# An antibody Fv against a HicB-like antitoxin

The starting design was an antibody Fv modelled against a bacterial protein containing a HicB-like antitoxin domain.

Target sequence: MRTIVIVIERAGKNYSAYAPELPGCIATGSTAAEAEANMRKAVELHLEGMAEDGILTDKTSEVMIRRINVAAR

Starting design: VH: QVQLVQSGGEVKKPGASVKVSCKASGYSFISQIISWVRQAPGQGLEWMGWINPYNGRTNYEQKFQGRVTMTTDTSTGTAYMELRSLTSDDTAVYYCARGGQFVVSSDGLYSTFVWGQGTTVTVSS VL: DIQLTQSPDSLAVSLGERATINCKSSQSLYHRSLKVNELAWYQQKPGQPPKLLIYWASTRDSGVPDRFSGSGSGTDFTLTISSLQAEDVAVYYCQQYSGRTETFGGGTKVDIK

Folding the sequences together gives this model.
Amino acid sequence: MRTIVIVIERAGKNYSAYAPELPGCIATGSTAAEAEANMRKAVELHLEGMAEDGILTDKTSEVMIRRINVAAR
Amino acid sequence: QVQLVQSGGEVKKPGASVKVSCKASGYSFISQIISWVRQAPGQGLEWMGWINPYNGRTNYEQKFQGRVTMTTDTSTGTAYMELRSLTSDDTAVYYCARGGQFVVSSDGLYSTFVWGQGTTVTVSS
Amino acid sequence: DIQLTQSPDSLAVSLGERATINCKSSQSLYHRSLKVNELAWYQQKPGQPPKLLIYWASTRDSGVPDRFSGSGSGTDFTLTISSLQAEDVAVYYCQQYSGRTETFGGGTKVDIK
């Protein structure tokens, strides 16, 4: 099992997803849940291709995500 | 709308350096690599290298290794290509391009490609 | 790295006739898990950046006329213009984006006979 960080953001009336660790791996959907489901498919295809090419490792990237609250003017 | 807008043309003397900028908008800048491609007058397209804006990693074509530096500024969404020790052989139009995406949508699979408008660099005595 | 060889270097075709351009790769461009060939075709007119025509060897980009088609798999690829129009006079390039690098074919100049 591998952990990949994804980002889902609103894009007009739809949603877009990407993975910073996997350049060019993109998904869209009409809801955030749909975009996430499509992104899971996209990530699985990319990781399968990396395994077939012999460049996939078991190591998880040390990516840390934090939400912080700050004052804004 | 996805755009790559490049800095204006430049005239340089041999031995100088040039730094071309490429401002990206309309997409998440760190989601894909930026490639640099040049084209000398009357010649074909020549890949120079790429940079990954997420982690700063680069891959340069061997011909340019040691003369080129590619960087990004993620706060402005801007990629840069600096070419040093210019000669007249470096006279060309320089393009930035976002690498093709693999997009999964509910309507199917597709790809997108984006090119900047080009920056003319002229190296003359 | 992967070498791309385009042929011919130039060709002249009568209006309304078929133009055929070949691109041969030194290595397979087929991605087994994504099930696509990572080859693109571009059109370039003087003073303009390259314009994408075909990606994944055979998928037309949005807005590209039906007379442009791509075919082939693995190492051998073809761009076909089924009925050449005056506005199709340009230089055409293939590009691979399958390896750690990107490479372009040498280009094919298409003119009206």

Numbering is sequential along each chain, not by an antibody scheme. All structures and binding effects here were computed, and only experiments could confirm them.

CDR-H3 lay along a target strand, with heavy-chain F102 and V104 making backbone hydrogen bonds to G24, I26 and T28. CDR-H1 and CDR-H2 covered target Y18 and the loop from P20 to G24, while CDR-L1 rested on the helix bearing L45, E48 and G49.

## The proline-rich loop and the helix end

The first candidate, heavy-chain N52→D, was predicted to impair binding severely. The asparagine had only grazed target P23, and with aspartate the complex could not be placed reliably. A new negative charge may have been unwelcome near this loop, but the contacts did not establish a cause.

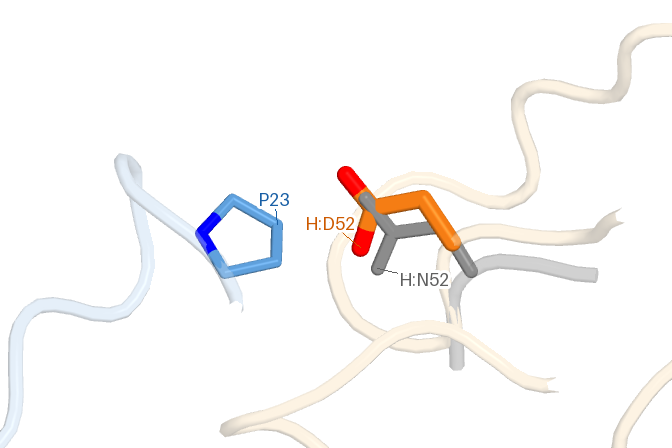
Heavy-chain N52→D beside target P23, with the old side chain gray, the new one orange and target residues blue. The close-ups each come from a single predicted structure, whose polar contacts are dashed; the text counts only contacts that most of the models share.

Heavy-chain I30→Q with light-chain H31→Y was inferior by the score. Isoleucine had rested against target Y18 and P20, whereas the polar glutamine found no lasting partner. The tyrosine exchanged histidine's contact with target G49 for one with D53. Losing the hydrophobic contact was a plausible cause, though neither substitution was tested alone.

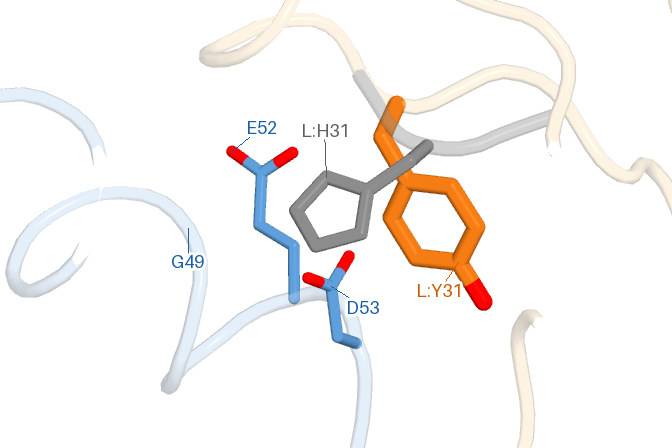
Light-chain H31→Y with target G49, E52 and D53.

Combining heavy-chain S31→T and light-chain S33→V was predicted to impair binding greatly, and left no dependable pose. The heavy-chain serine had sat against target Y18 and G24; the light-chain serine had hydrogen-bonded to the backbone of L45 and G49. Branched side chains may have crowded these sites, and valine lacks a hydroxyl.

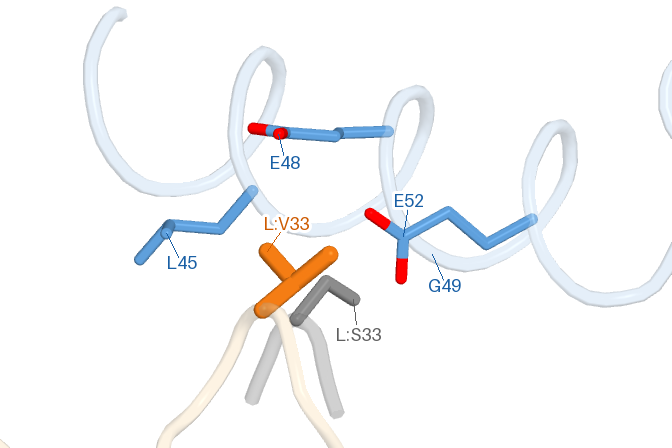
Light-chain S33→V with target L45, E48, G49 and E52.

Heavy-chain I33→Y with light-chain G99→R was predicted to improve binding. Tyrosine lay against target P23, which isoleucine had scarcely reached. Arginine, replacing a glycine with no stable contact, hydrogen-bonded to the backbone of target G49 and formed a salt bridge with D53. Aromatic rings suit proline and positive charges suit aspartate, so either could have helped. The pair became the best design so far.

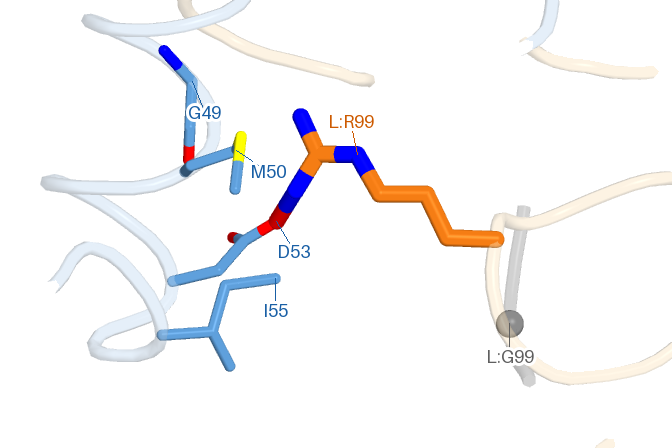
Light-chain G99→R with target G49, M50, D53 and I55, the old binder overlaid on the new pose.

The next candidate, heavy-chain S28→F with I30→P, was far inferior by the score. Phenylalanine kept serine's contact with target Y18 but could not supply its hydrogen bond to E9. Proline lost isoleucine's hold on Y18 and P20 and may have distorted CDR-H1. Light-chain R32 gained a contact with target E52, evidently too little to compensate.

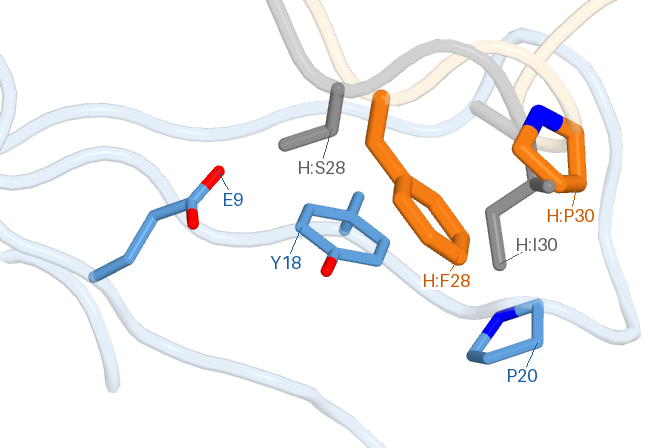
Heavy-chain S28→F and I30→P with target E9, Y18 and P20.

## The CDR-H3 tip and the acidic patches

Heavy-chain S105→T with light-chain H31→K was superior by the score. Threonine, like serine, only brushed target T28 and N38. Lysine kept the G49 contact, reached E52 and formed a salt bridge with D53, while neighbouring light-chain R32 gained a salt bridge and a backbone hydrogen bond with E52. Heavy-chain F102 lost touch with target H46. Charge pairing seemed the likelier explanation, and both substitutions were carried forward.

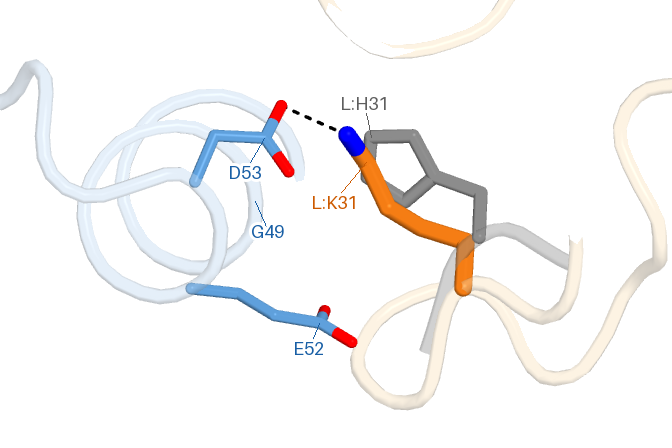
Light-chain H31→K with target G49, E52 and D53.

Heavy-chain S106→D left predicted binding essentially unchanged. Serine had hydrogen-bonded to target E34 and N38. Aspartate kept the N38 bond and added one to the backbone of S30, but placed its negative charge near E34. These effects may have cancelled, and serine stayed.

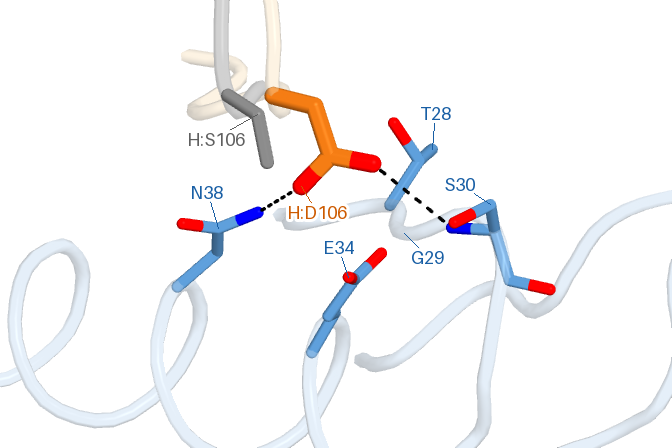
Heavy-chain S106→D with target T28, G29, S30, E34 and N38.

Heavy-chain Y54→H together with T105→L was predicted to impair binding sharply. Tyrosine had spanned target P20 and E21, whereas the smaller histidine reached only P20. Leucine sat more firmly on target T28 than threonine had, and other contacts appeared elsewhere, yet these additions did not rescue the candidate.

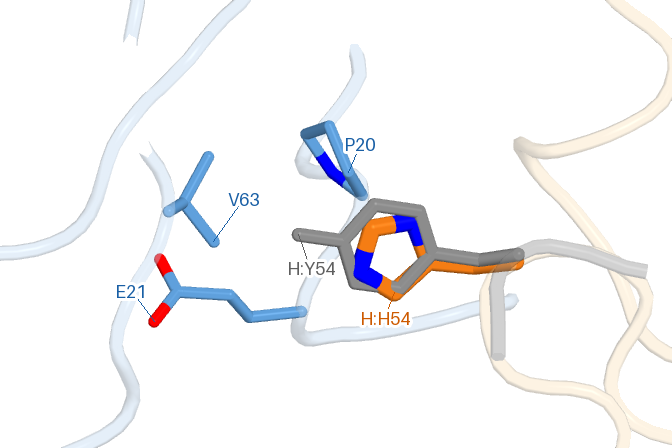
Heavy-chain Y54→H with target P20, E21 and V63.

With light-chain R32→V, the score was about level with the best design so far. Valine gave up the salt bridge to target E52 but still touched that residue and kept the backbone hydrogen bond. This suggested that the salt bridge contributed little, perhaps because it was exposed to water. Arginine was retained.

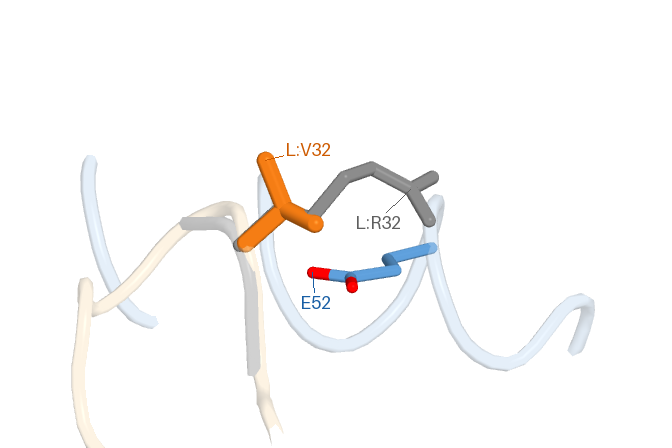
Light-chain R32→V beside target E52.

Pairing heavy-chain Y54→E with light-chain K31→Q gave a greatly inferior score. Glutamate touched target P20 but lost E21, whose charge it would tend to repel. Glutamine replaced lysine's salt bridge to target D53 with a hydrogen bond and lost the contacts with G49 and E52. Both sites may have suffered.

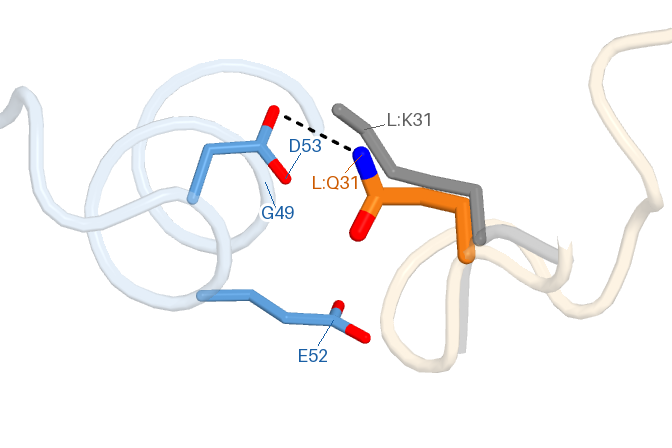
Light-chain K31→Q with target G49, E52 and D53.

## The CDR-H3 strand and its flanks

Heavy-chain Y54→I with V104→Y was predicted to impair binding heavily. Isoleucine reached target P20 but not E21, and heavy-chain I30 lost P20. Tyrosine at 104 preserved the backbone bonds and added target A27, K41 and L45 to valine's N38 and A42. The extra contacts did not offset whatever the pair cost.

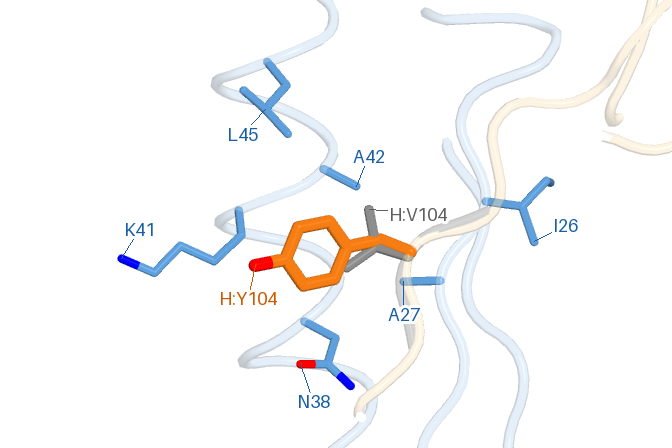
Heavy-chain V104→Y with target I26, A27, N38, K41, A42 and L45.

Light-chain Y30→W made no appreciable difference to predicted binding. Both rings merely skimmed target E52, so the larger one apparently had nothing more to cover. It was not adopted.

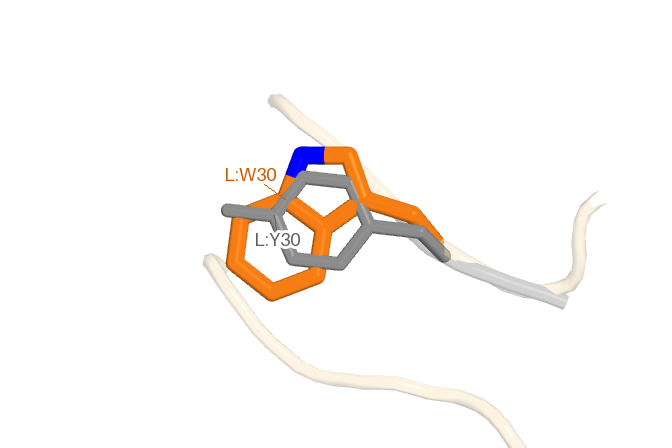
Light-chain Y30→W, with no target residue close enough to be drawn.

Heavy-chain V104→F with light-chain S33→K proved inferior by the score. Phenylalanine made the same wider contacts as tyrosine had. Light-chain S33 had by then settled against target E52, and lysine kept its backbone bond there but lost the side-chain one. Light-chain R32 also lost its salt bridge, and light-chain E38 came close to the like-charged target D53. Adding positive charge near acidic residues was evidently not sufficient.

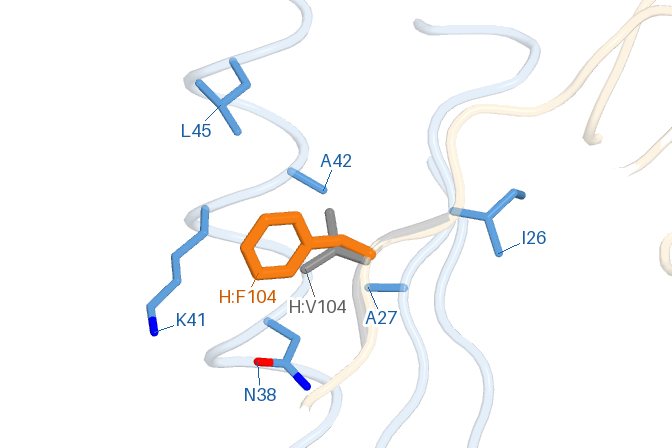
Heavy-chain V104→F with target I26, A27, N38, K41, A42 and L45.

On its own, heavy-chain F102→L was predicted to improve binding. Leucine kept the backbone bonds to target G24 and I26 and the contact with L45. Around it, heavy-chain Q101 gained target G24, V104 gained K41, and L109 gained L45. The smaller side chain may have let CDR-H3 settle closer. This became the best design so far.

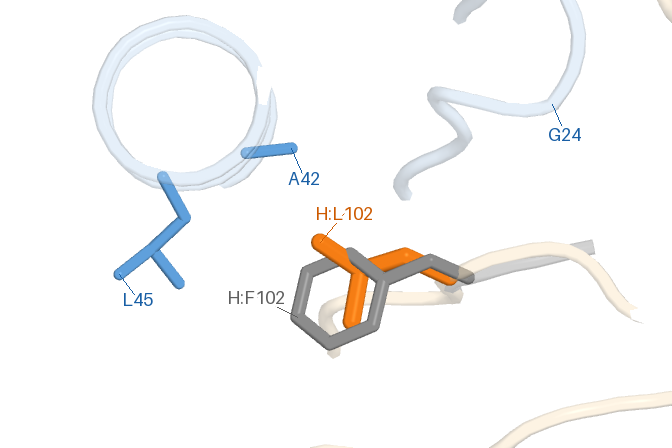
Heavy-chain F102→L with target G24, A42 and L45.

A large predicted impairment of binding followed heavy-chain Q32→I with light-chain S33→Q. Isoleucine touched target G24 just as glutamine had. The new light-chain glutamine stayed against target E48 but lost both hydrogen bonds to E52, and light-chain K31 lost its E52 contact too. The visible damage therefore lay in CDR-L1.

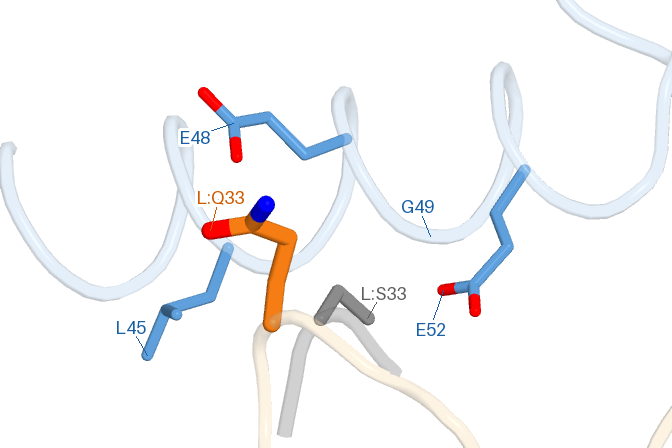
Light-chain S33→Q with target L45, E48, G49 and E52.

Heavy-chain Y33→R with the reversal L102→F was far inferior by the score. Arginine hardly reached target P23, where tyrosine had rested. Phenylalanine added target A42 and H46, but heavy-chain Q32, Q101 and V104 lost contacts with G24, I26 and K41, respectively. The earlier single substitution implicated phenylalanine, and losing the ring on P23 probably added to the cost.

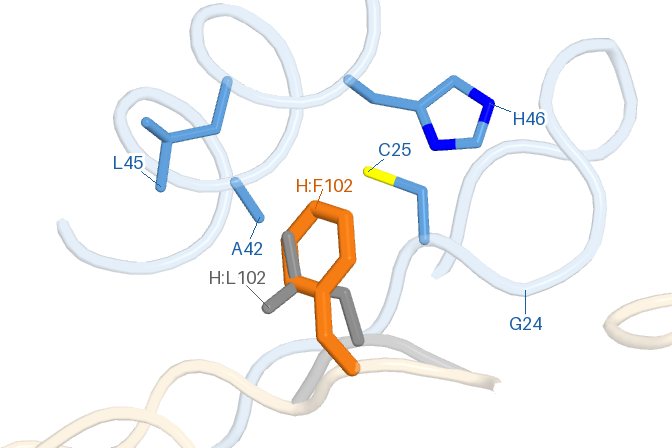
Heavy-chain L102→F with target G24, C25, A42, L45 and H46.

Heavy-chain V103→I with V104→M was predicted to impair binding. Isoleucine touched target I26 as valine had, and methionine kept the existing contacts while adding A27. The contacts did not explain the decline, although valine's preference for strand geometry might have mattered at 104.

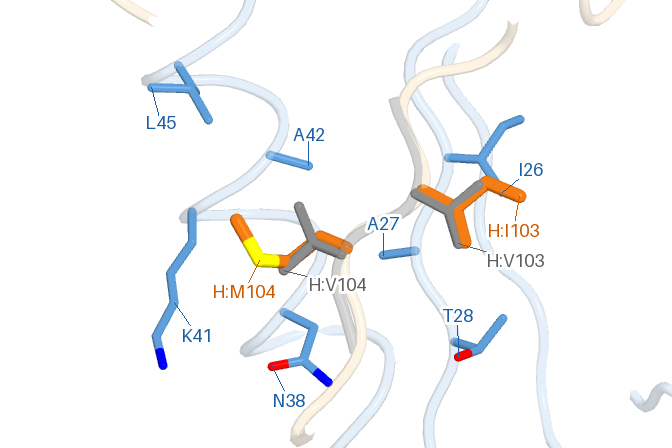
Heavy-chain V103→I and V104→M with target I26, A27, T28, N38, K41, A42 and L45.

## What this target wants from a binder

The best design overall carried heavy-chain I33→Y, F102→L and S105→T with light-chain H31→K and G99→R. It was far superior to the start by the score, and its interface was modelled with confidence, although light-chain R99 no longer held its earlier contacts.

Final design: VH: QVQLVQSGGEVKKPGASVKVSCKASGYSFISQYISWVRQAPGQGLEWMGWINPYNGRTNYEQKFQGRVTMTTDTSTGTAYMELRSLTSDDTAVYYCARGGQLVVTSDGLYSTFVWGQGTTVTVSS VL: DIQLTQSPDSLAVSLGERATINCKSSQSLYKRSLKVNELAWYQQKPGQPPKLLIYWASTRDSGVPDRFSGSGSGTDFTLTISSLQAEDVAVYYCQQYSRRTETFGGGTKVDIK

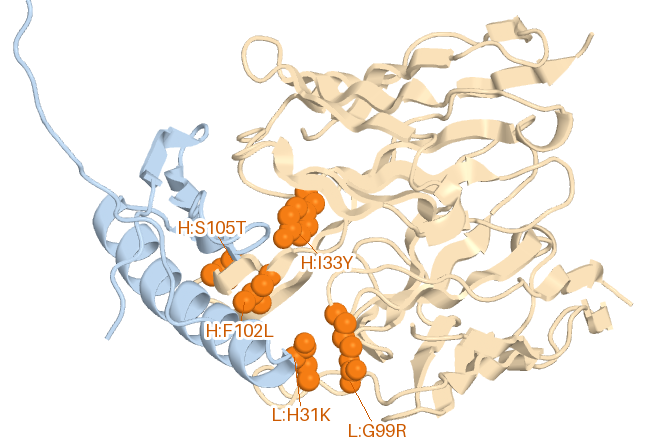
The whole final complex, with the target pale blue, the binder pale orange and side chains that differ from the start as orange spheres.

The predictions favored a CDR-H3 backbone paired with target G24, I26 and T28, carrying modest hydrophobic side chains: leucine at heavy-chain 102 against L45, and valine at 104 against N38, K41 and A42. Serine or aspartate served at heavy-chain 106.

Across target Y18 and the proline-rich loop, they favored heavy-chain I30, tyrosines at 33 and 54, and serines at 28 and 31, with S28 bonding to E9. At the acidic helix end, they favored light-chain K31 facing D53 and a small, hydrogen-bonding S33, while light-chain 30 and 32 tolerated the changes tried. Most of these preferences came from paired substitutions and so remained inferences.

The predictions argued against aspartate at heavy-chain 52, phenylalanine at 102, bulkier residues at 104, and replacing heavy-chain Y54 or light-chain S33. Extra contacts from a larger side chain were repeatedly no guarantee of better predicted binding.